Substitutions in a minibinder against cytochrome c

Target, a cytochrome c from Pseudomonadota: MRPFTFCATLALLFSTAGFAQDPMPMGGGNMGKPMAGRPMPHKVEDKRQVISLTEAERAVVAAEMRQMLASVQGVTDALARGDTQAVVDAASRSGMAMMQEVPAPIRMKFPAPFTQLGMTSHRVFDRIAQETKTVTDPGPTLKLLSEAMQSCIACHASYRFAPPR

Starting binder, 69 residues: QNFLTREDYEDMLQFLYGELKYAKKLLKKEEEEDPDDDDDEEEKEEFIEQIKNYIDRIEWYIDYIKKQL

The site is a mostly helical surface of the target running from M96 to R127, together with L144 and E147. The binder meets it with two helices and an N-terminal loop. Every structure and binding effect described here is calculated, and none is measured. Each design makes one substitution in the template, the best binder so far, which at first is the starting sequence.

Does F to Q at position 3 make binding tighter, looser or the same?

Prediction: Looser. In the binder's loop, F3 rests against the target's V124, L144 and E147, and its backbone hydrogen-bonds to R127. The glutamine variant has no reliable pose, but a polar amide probably suits the valine and leucine less well than a ring does.

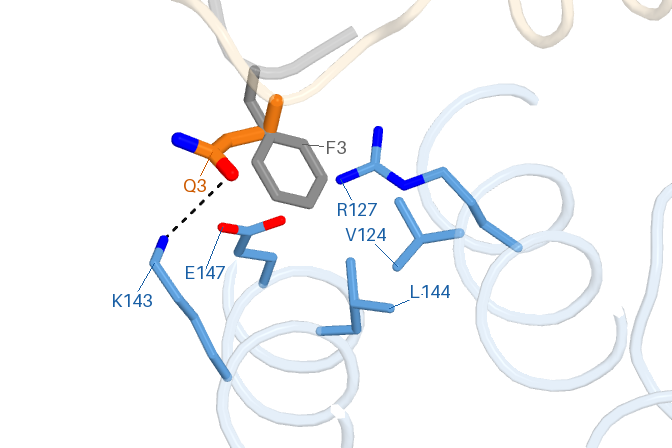
F to Q at position 3 near target V124, R127, L144 and E147, with the old side chain gray, the new one orange and target residues blue. Each close-up shows one of several predicted models, with close polar atoms joined by dashes; the text counts only contacts that most of the models share.

Is F to H at position 3 harmful or helpful to the complex?

Prediction: Harmful. Histidine keeps a flat ring, but a smaller, more polar one, and the binder's placement becomes uncertain. Ring shape alone seems insufficient beside the target's V124 and L144.

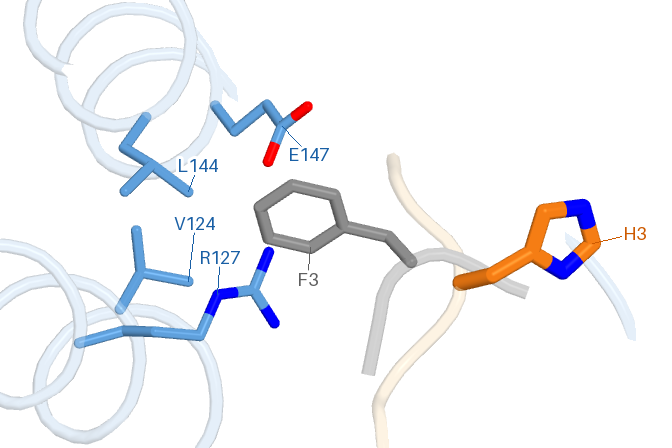
F to H at position 3, with target V124, R127, L144 and E147.

Is F to M at position 15 expected to enhance or reduce affinity?

Prediction: Expected to reduce it. F15, in the binder's first helix, sits among the target's M96, M99, Q100 and M119. Methionine sulfurs pack well against aromatic rings, an interaction a flexible replacement would give up. The variant's own contacts are uncertain.

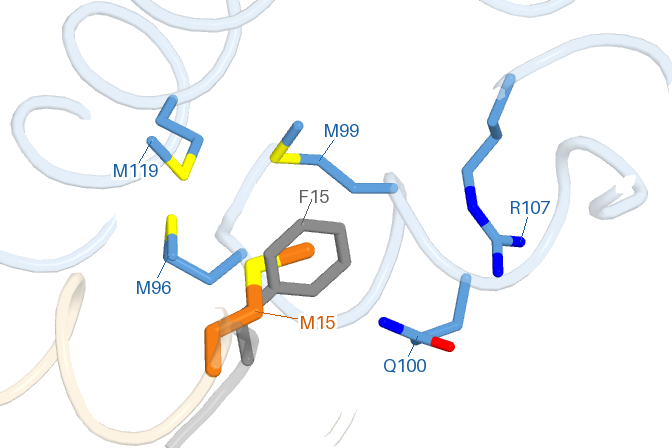
F to M at position 15, with target M96, M99, Q100 and M119.

If the template acquires D to N at position 8, which way does binding move?

Prediction: Sharply downward, most likely. D8, in the first helix, forms salt bridges with the target's R123 and R127. Asparagine has nearly the same shape without the charge, so although no dependable pose emerges, the lost charge is the likely cause.

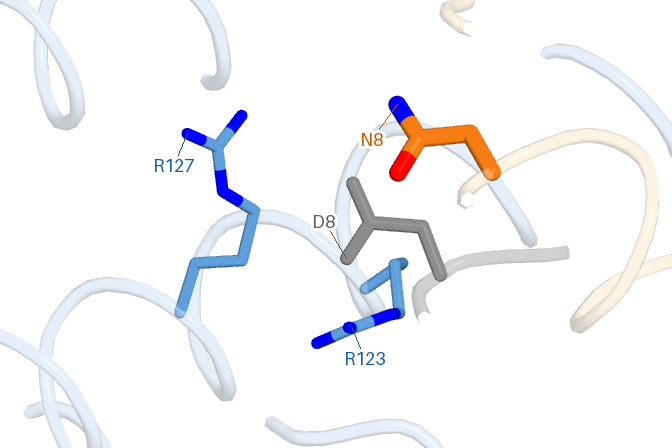
D to N at position 8, with target R123 and R127.

Is the variant with E to D at position 19 worth pursuing for binding?

Prediction: No, it is expected to bind worse. E19 reaches from the first helix to form a salt bridge with the target's R107. Aspartate keeps the charge but is one carbon shorter and less favorable in a helix. Either could matter, and the modelled complex is too uncertain to say which.

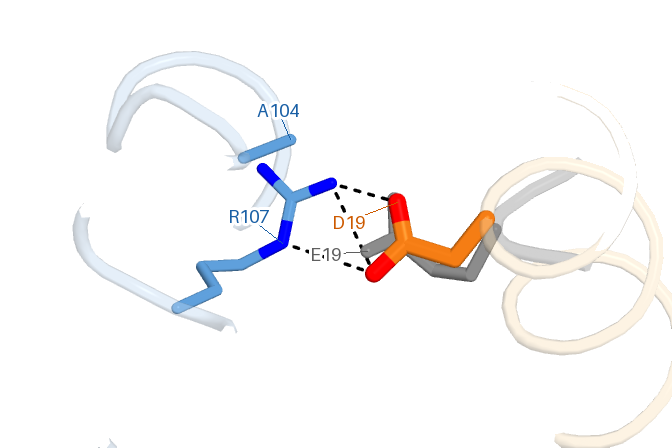
E to D at position 19, with target A104 and R107.

What is the verdict on D to F at position 8: tighter, looser or the same?

Prediction: Much looser. A bulky neutral ring replaces the carboxylate that pairs with the target's R123 and R127, and the binder finds no convincing placement. Rings can stack on arginine, but that apparently cannot replace the salt bridges.

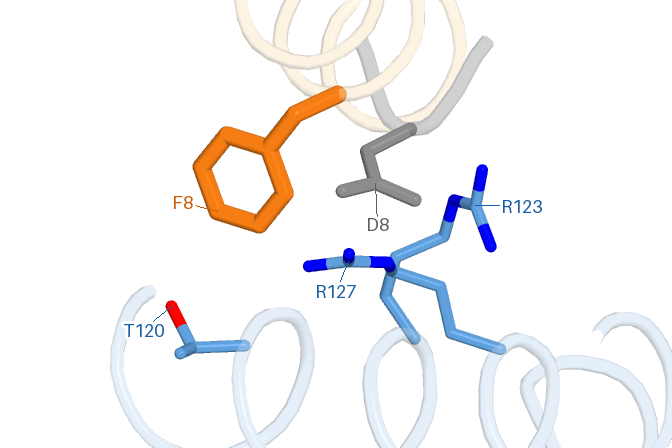
D to F at position 8, with target T120, R123 and R127.

Does Y to V at position 54 harm or help the complex?

Prediction: It harms it greatly. Y54, in the binder's second helix, lies against the target's R107 and M108. Short, branched valine probably cannot cover the same surface, though its contacts cannot be assigned with confidence.

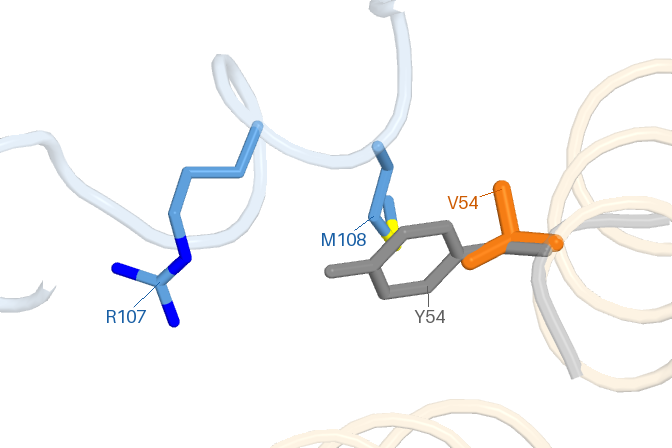
Y to V at position 54, with the variant laid onto the earlier pose beside target R107 and M108.

Should T to S at position 5 enhance affinity or reduce it?

Prediction: It is expected to reduce it. T5, in the binder's loop, only grazes the target's R127. Serine keeps the hydroxyl and drops a methyl group, yet the pose becomes doubtful. So faint a contact does not explain the result.

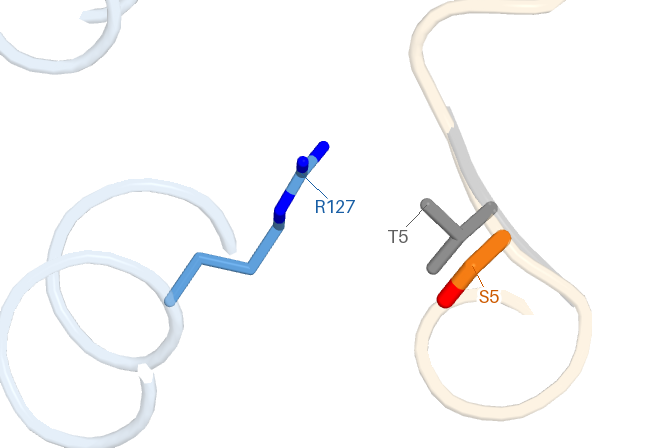
T to S at position 5, with target R127.

Suppose the template takes F to L at position 15: where does binding go?

Prediction: Steeply down, most likely. Leucine is hydrophobic but lacks the flat face that F15 offers the target's M96, M99 and M119, and it yields no trustworthy pose. Together with the methionine result, this suggests the spot needs more than a greasy side chain.

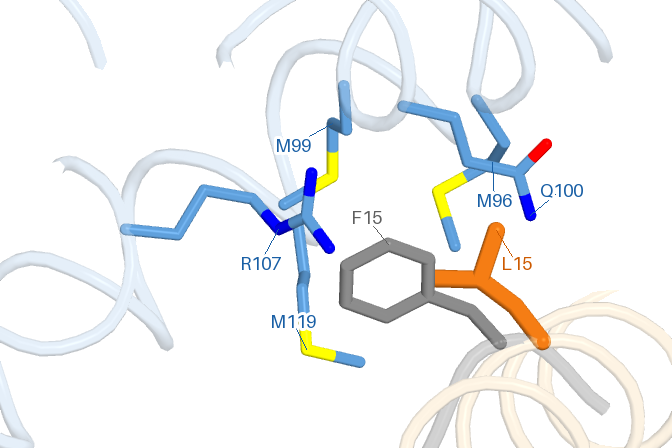
F to L at position 15, with target M96, M99, Q100 and M119.

Is Y to A at position 54 worth following up for binding?

Prediction: No, it should bind worse. Alanine removes the ring that covers the target's R107 and M108, leaving the placement unsure. The loss is smaller than with valine, so size is not the whole story. Alanine's greater comfort in a helix may soften the cost.

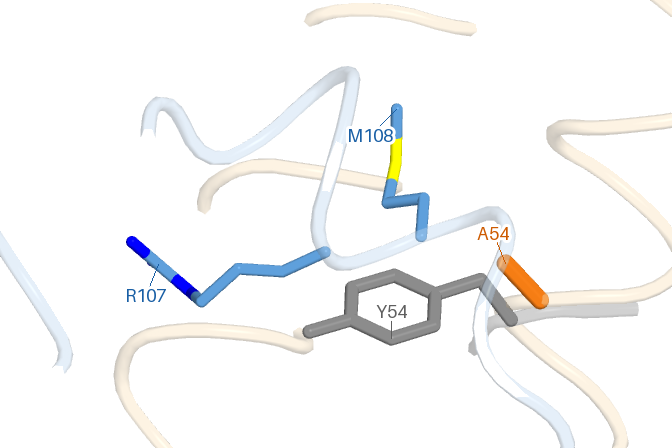
Y to A at position 54, with target R107 and M108.

With A to I at position 23, is binding tighter, looser or the same?

Prediction: Tighter. A23, in the first helix, makes no consistent contact with the target. Isoleucine reaches the target's M108, which the binder's F47, I51 and Y54 also touch, and plausibly buries more of that nonpolar side chain. This design becomes the template.

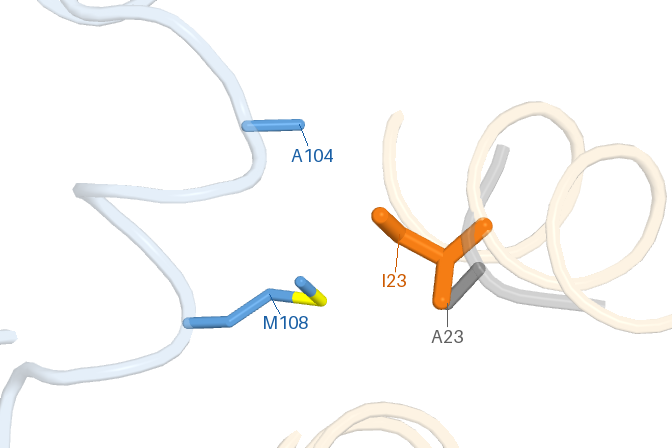
A to I at position 23, with target A104 and M108.

Is I to L at position 51 harmful or helpful?

Prediction: Neither; roughly neutral. From the second helix, both side chains contact the target's M108. They match in size and hydrophobicity, and the branch point seems to matter little here. The template keeps I51.

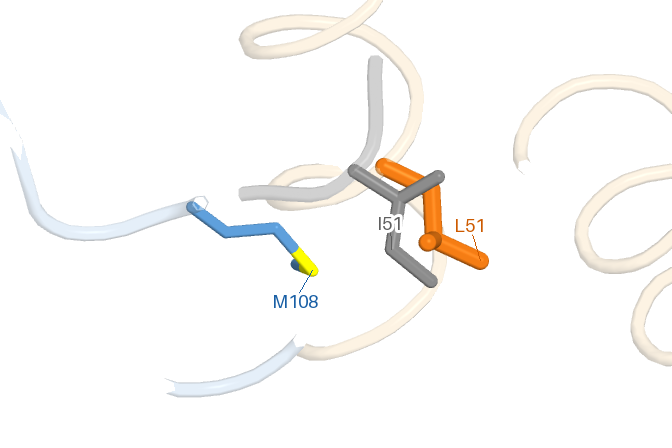
I to L at position 51, with target M108.

Is Y to M at position 61 expected to be affinity-enhancing or affinity-reducing?

Prediction: Expected to be strongly enhancing. Y61, in the second helix, touches the target's A112, T115 and Q116 and hydrogen-bonds to the backbone of A112. Methionine gives up that bond but contacts the same residues, and the binder's neighboring W60 now meets A112 too. A slimmer, flexible side chain may let the helix settle more snugly. The new template carries both I23 and M61.

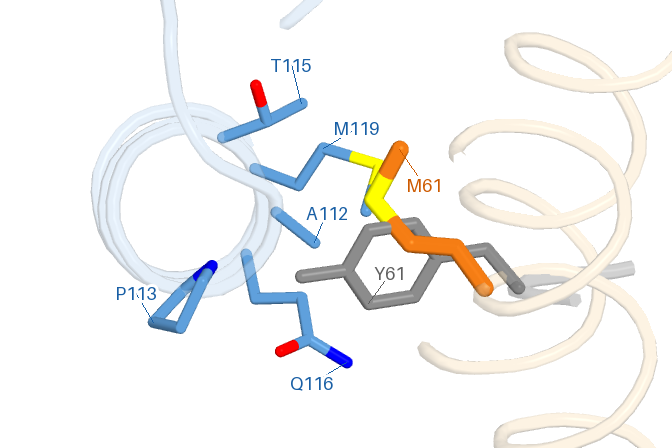
Y to M at position 61, with target A112, T115 and Q116.

If the template gains M to F at position 12, which direction does binding take?

Prediction: Probably none; it stays about flat. M12, in the first helix, lies on the target's M119, T120 and R123, and phenylalanine touches the same residues. There appears to be room for a ring but no reward for it, so M12 stays.

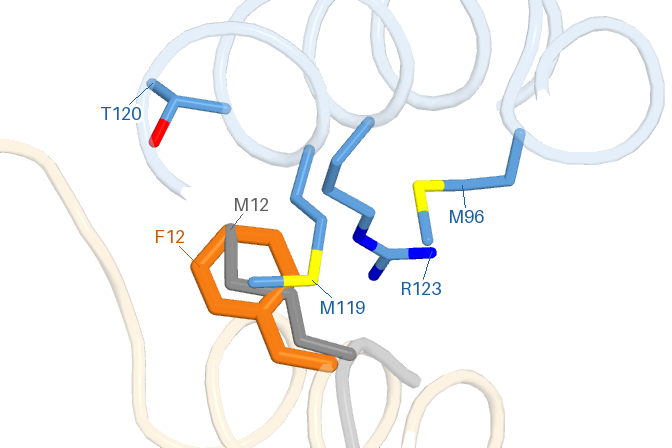
M to F at position 12, with target M119, T120 and R123.

Does I to Q at position 23 merit pursuing for binding?

Prediction: No, it is expected to bind far worse. In the current template I23 only brushes the target's A104, and with glutamine the pose is unreliable. That light contact hardly accounts for so large a drop. A polar group may be unwelcome near the target's A104 and M108, or may disturb packing between the binder's helices.

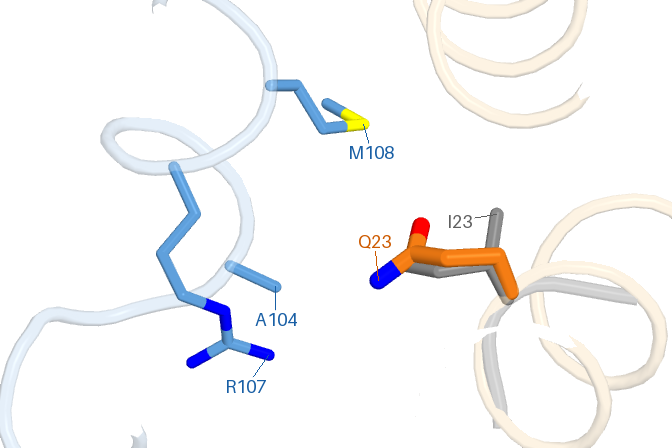
I to Q at position 23, with the variant laid onto the earlier pose beside target A104, R107 and M108.

Tighter, looser or the same: how does F to R at position 3 bind?

Prediction: Looser. F3 still lies against the target's V124, L144 and E147, whereas arginine holds no lasting contact, even with the oppositely charged E147. As with glutamine and histidine, losing nonpolar packing is the likely cost.

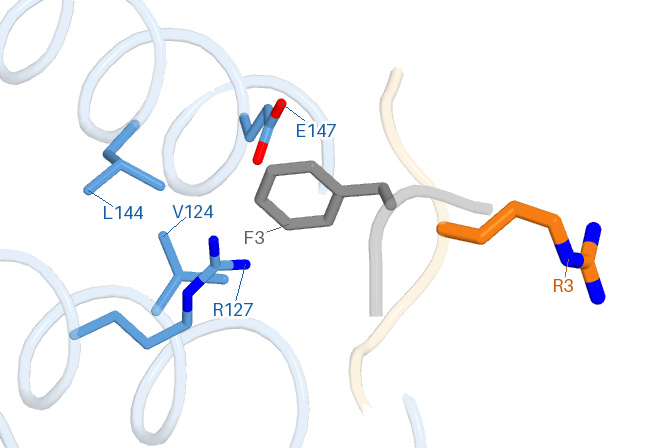
F to R at position 3, with target V124, R127, L144 and E147.

Is the complex harmed or helped by D to W at position 8?

Prediction: Badly harmed. Tryptophan lies against the target's R123, V124 and R127 but cannot form the salt bridges of D8. Elsewhere, the binder's E19 gains a hydrogen bond to the target's Q100, while its M12 loses touch with R123. All three neutral replacements fare much worse, which points to a need for negative charge.

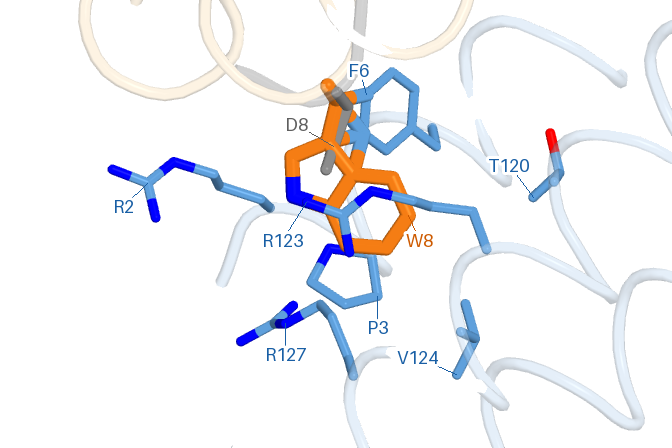
D to W at position 8, with the old binder laid onto the new pose beside target R123, V124 and R127.

Would R to Y at position 57 be expected to enhance or reduce affinity?

Prediction: Expected to reduce it greatly. R57, in the second helix, hydrogen-bonds to the target's backbone at M108 and F110. Tyrosine keeps a bond to F110, adds one to T115 and rests on P111 and A112, but the M108 bond goes, as does the contact between the binder's M12 and the target's R123. Arginine can donate to several backbone carbonyls at once, and the new contacts apparently do not make up for that.

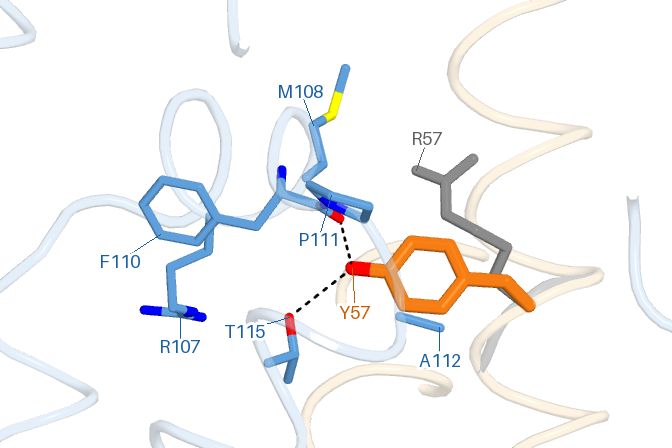
R to Y at position 57, with the old binder laid onto the new pose beside target M108, F110, P111, A112 and T115.

The best design overall combines A to I at position 23 with Y to M at position 61. It is predicted to bind far better than the start, with a confidently modelled interface.

Final binder: QNFLTREDYEDMLQFLYGELKYIKKLLKKEEEEDPDDDDDEEEKEEFIEQIKNYIDRIEWMIDYIKKQL

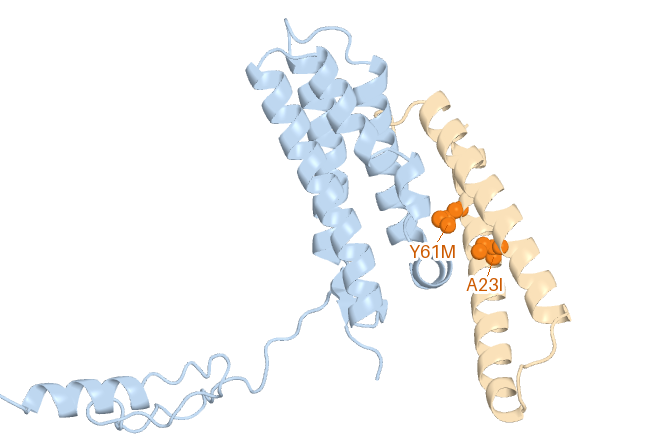
The final complex, with the target pale blue, the binder pale orange and the side chains changed from the start as orange spheres.

What does this target want from a binder? The predictions favor aromatic rings at three binder positions: F3 against the target's V124 and L144, F15 among its methionines, and Y54 over R107 and M108. They favor charges at three more: D8 facing the target's R123 and R127, the long E19 reaching R107, and R57 bonding to the backbone at M108 and F110. They also prefer isoleucine at 23, near the target's A104 and M108, and methionine over tyrosine at 61, against A112, T115 and Q116. Position 12 accepts methionine or phenylalanine, and position 51 isoleucine or leucine.

The predictions argue against polar residues at 3 and 23, nonaromatic ones at 15 and 54, neutral ones at 8, aspartate at 19 and serine at 5. They also discourage trading the charged side chains at 8 and 57 for large rings, even rings that touch more of the target.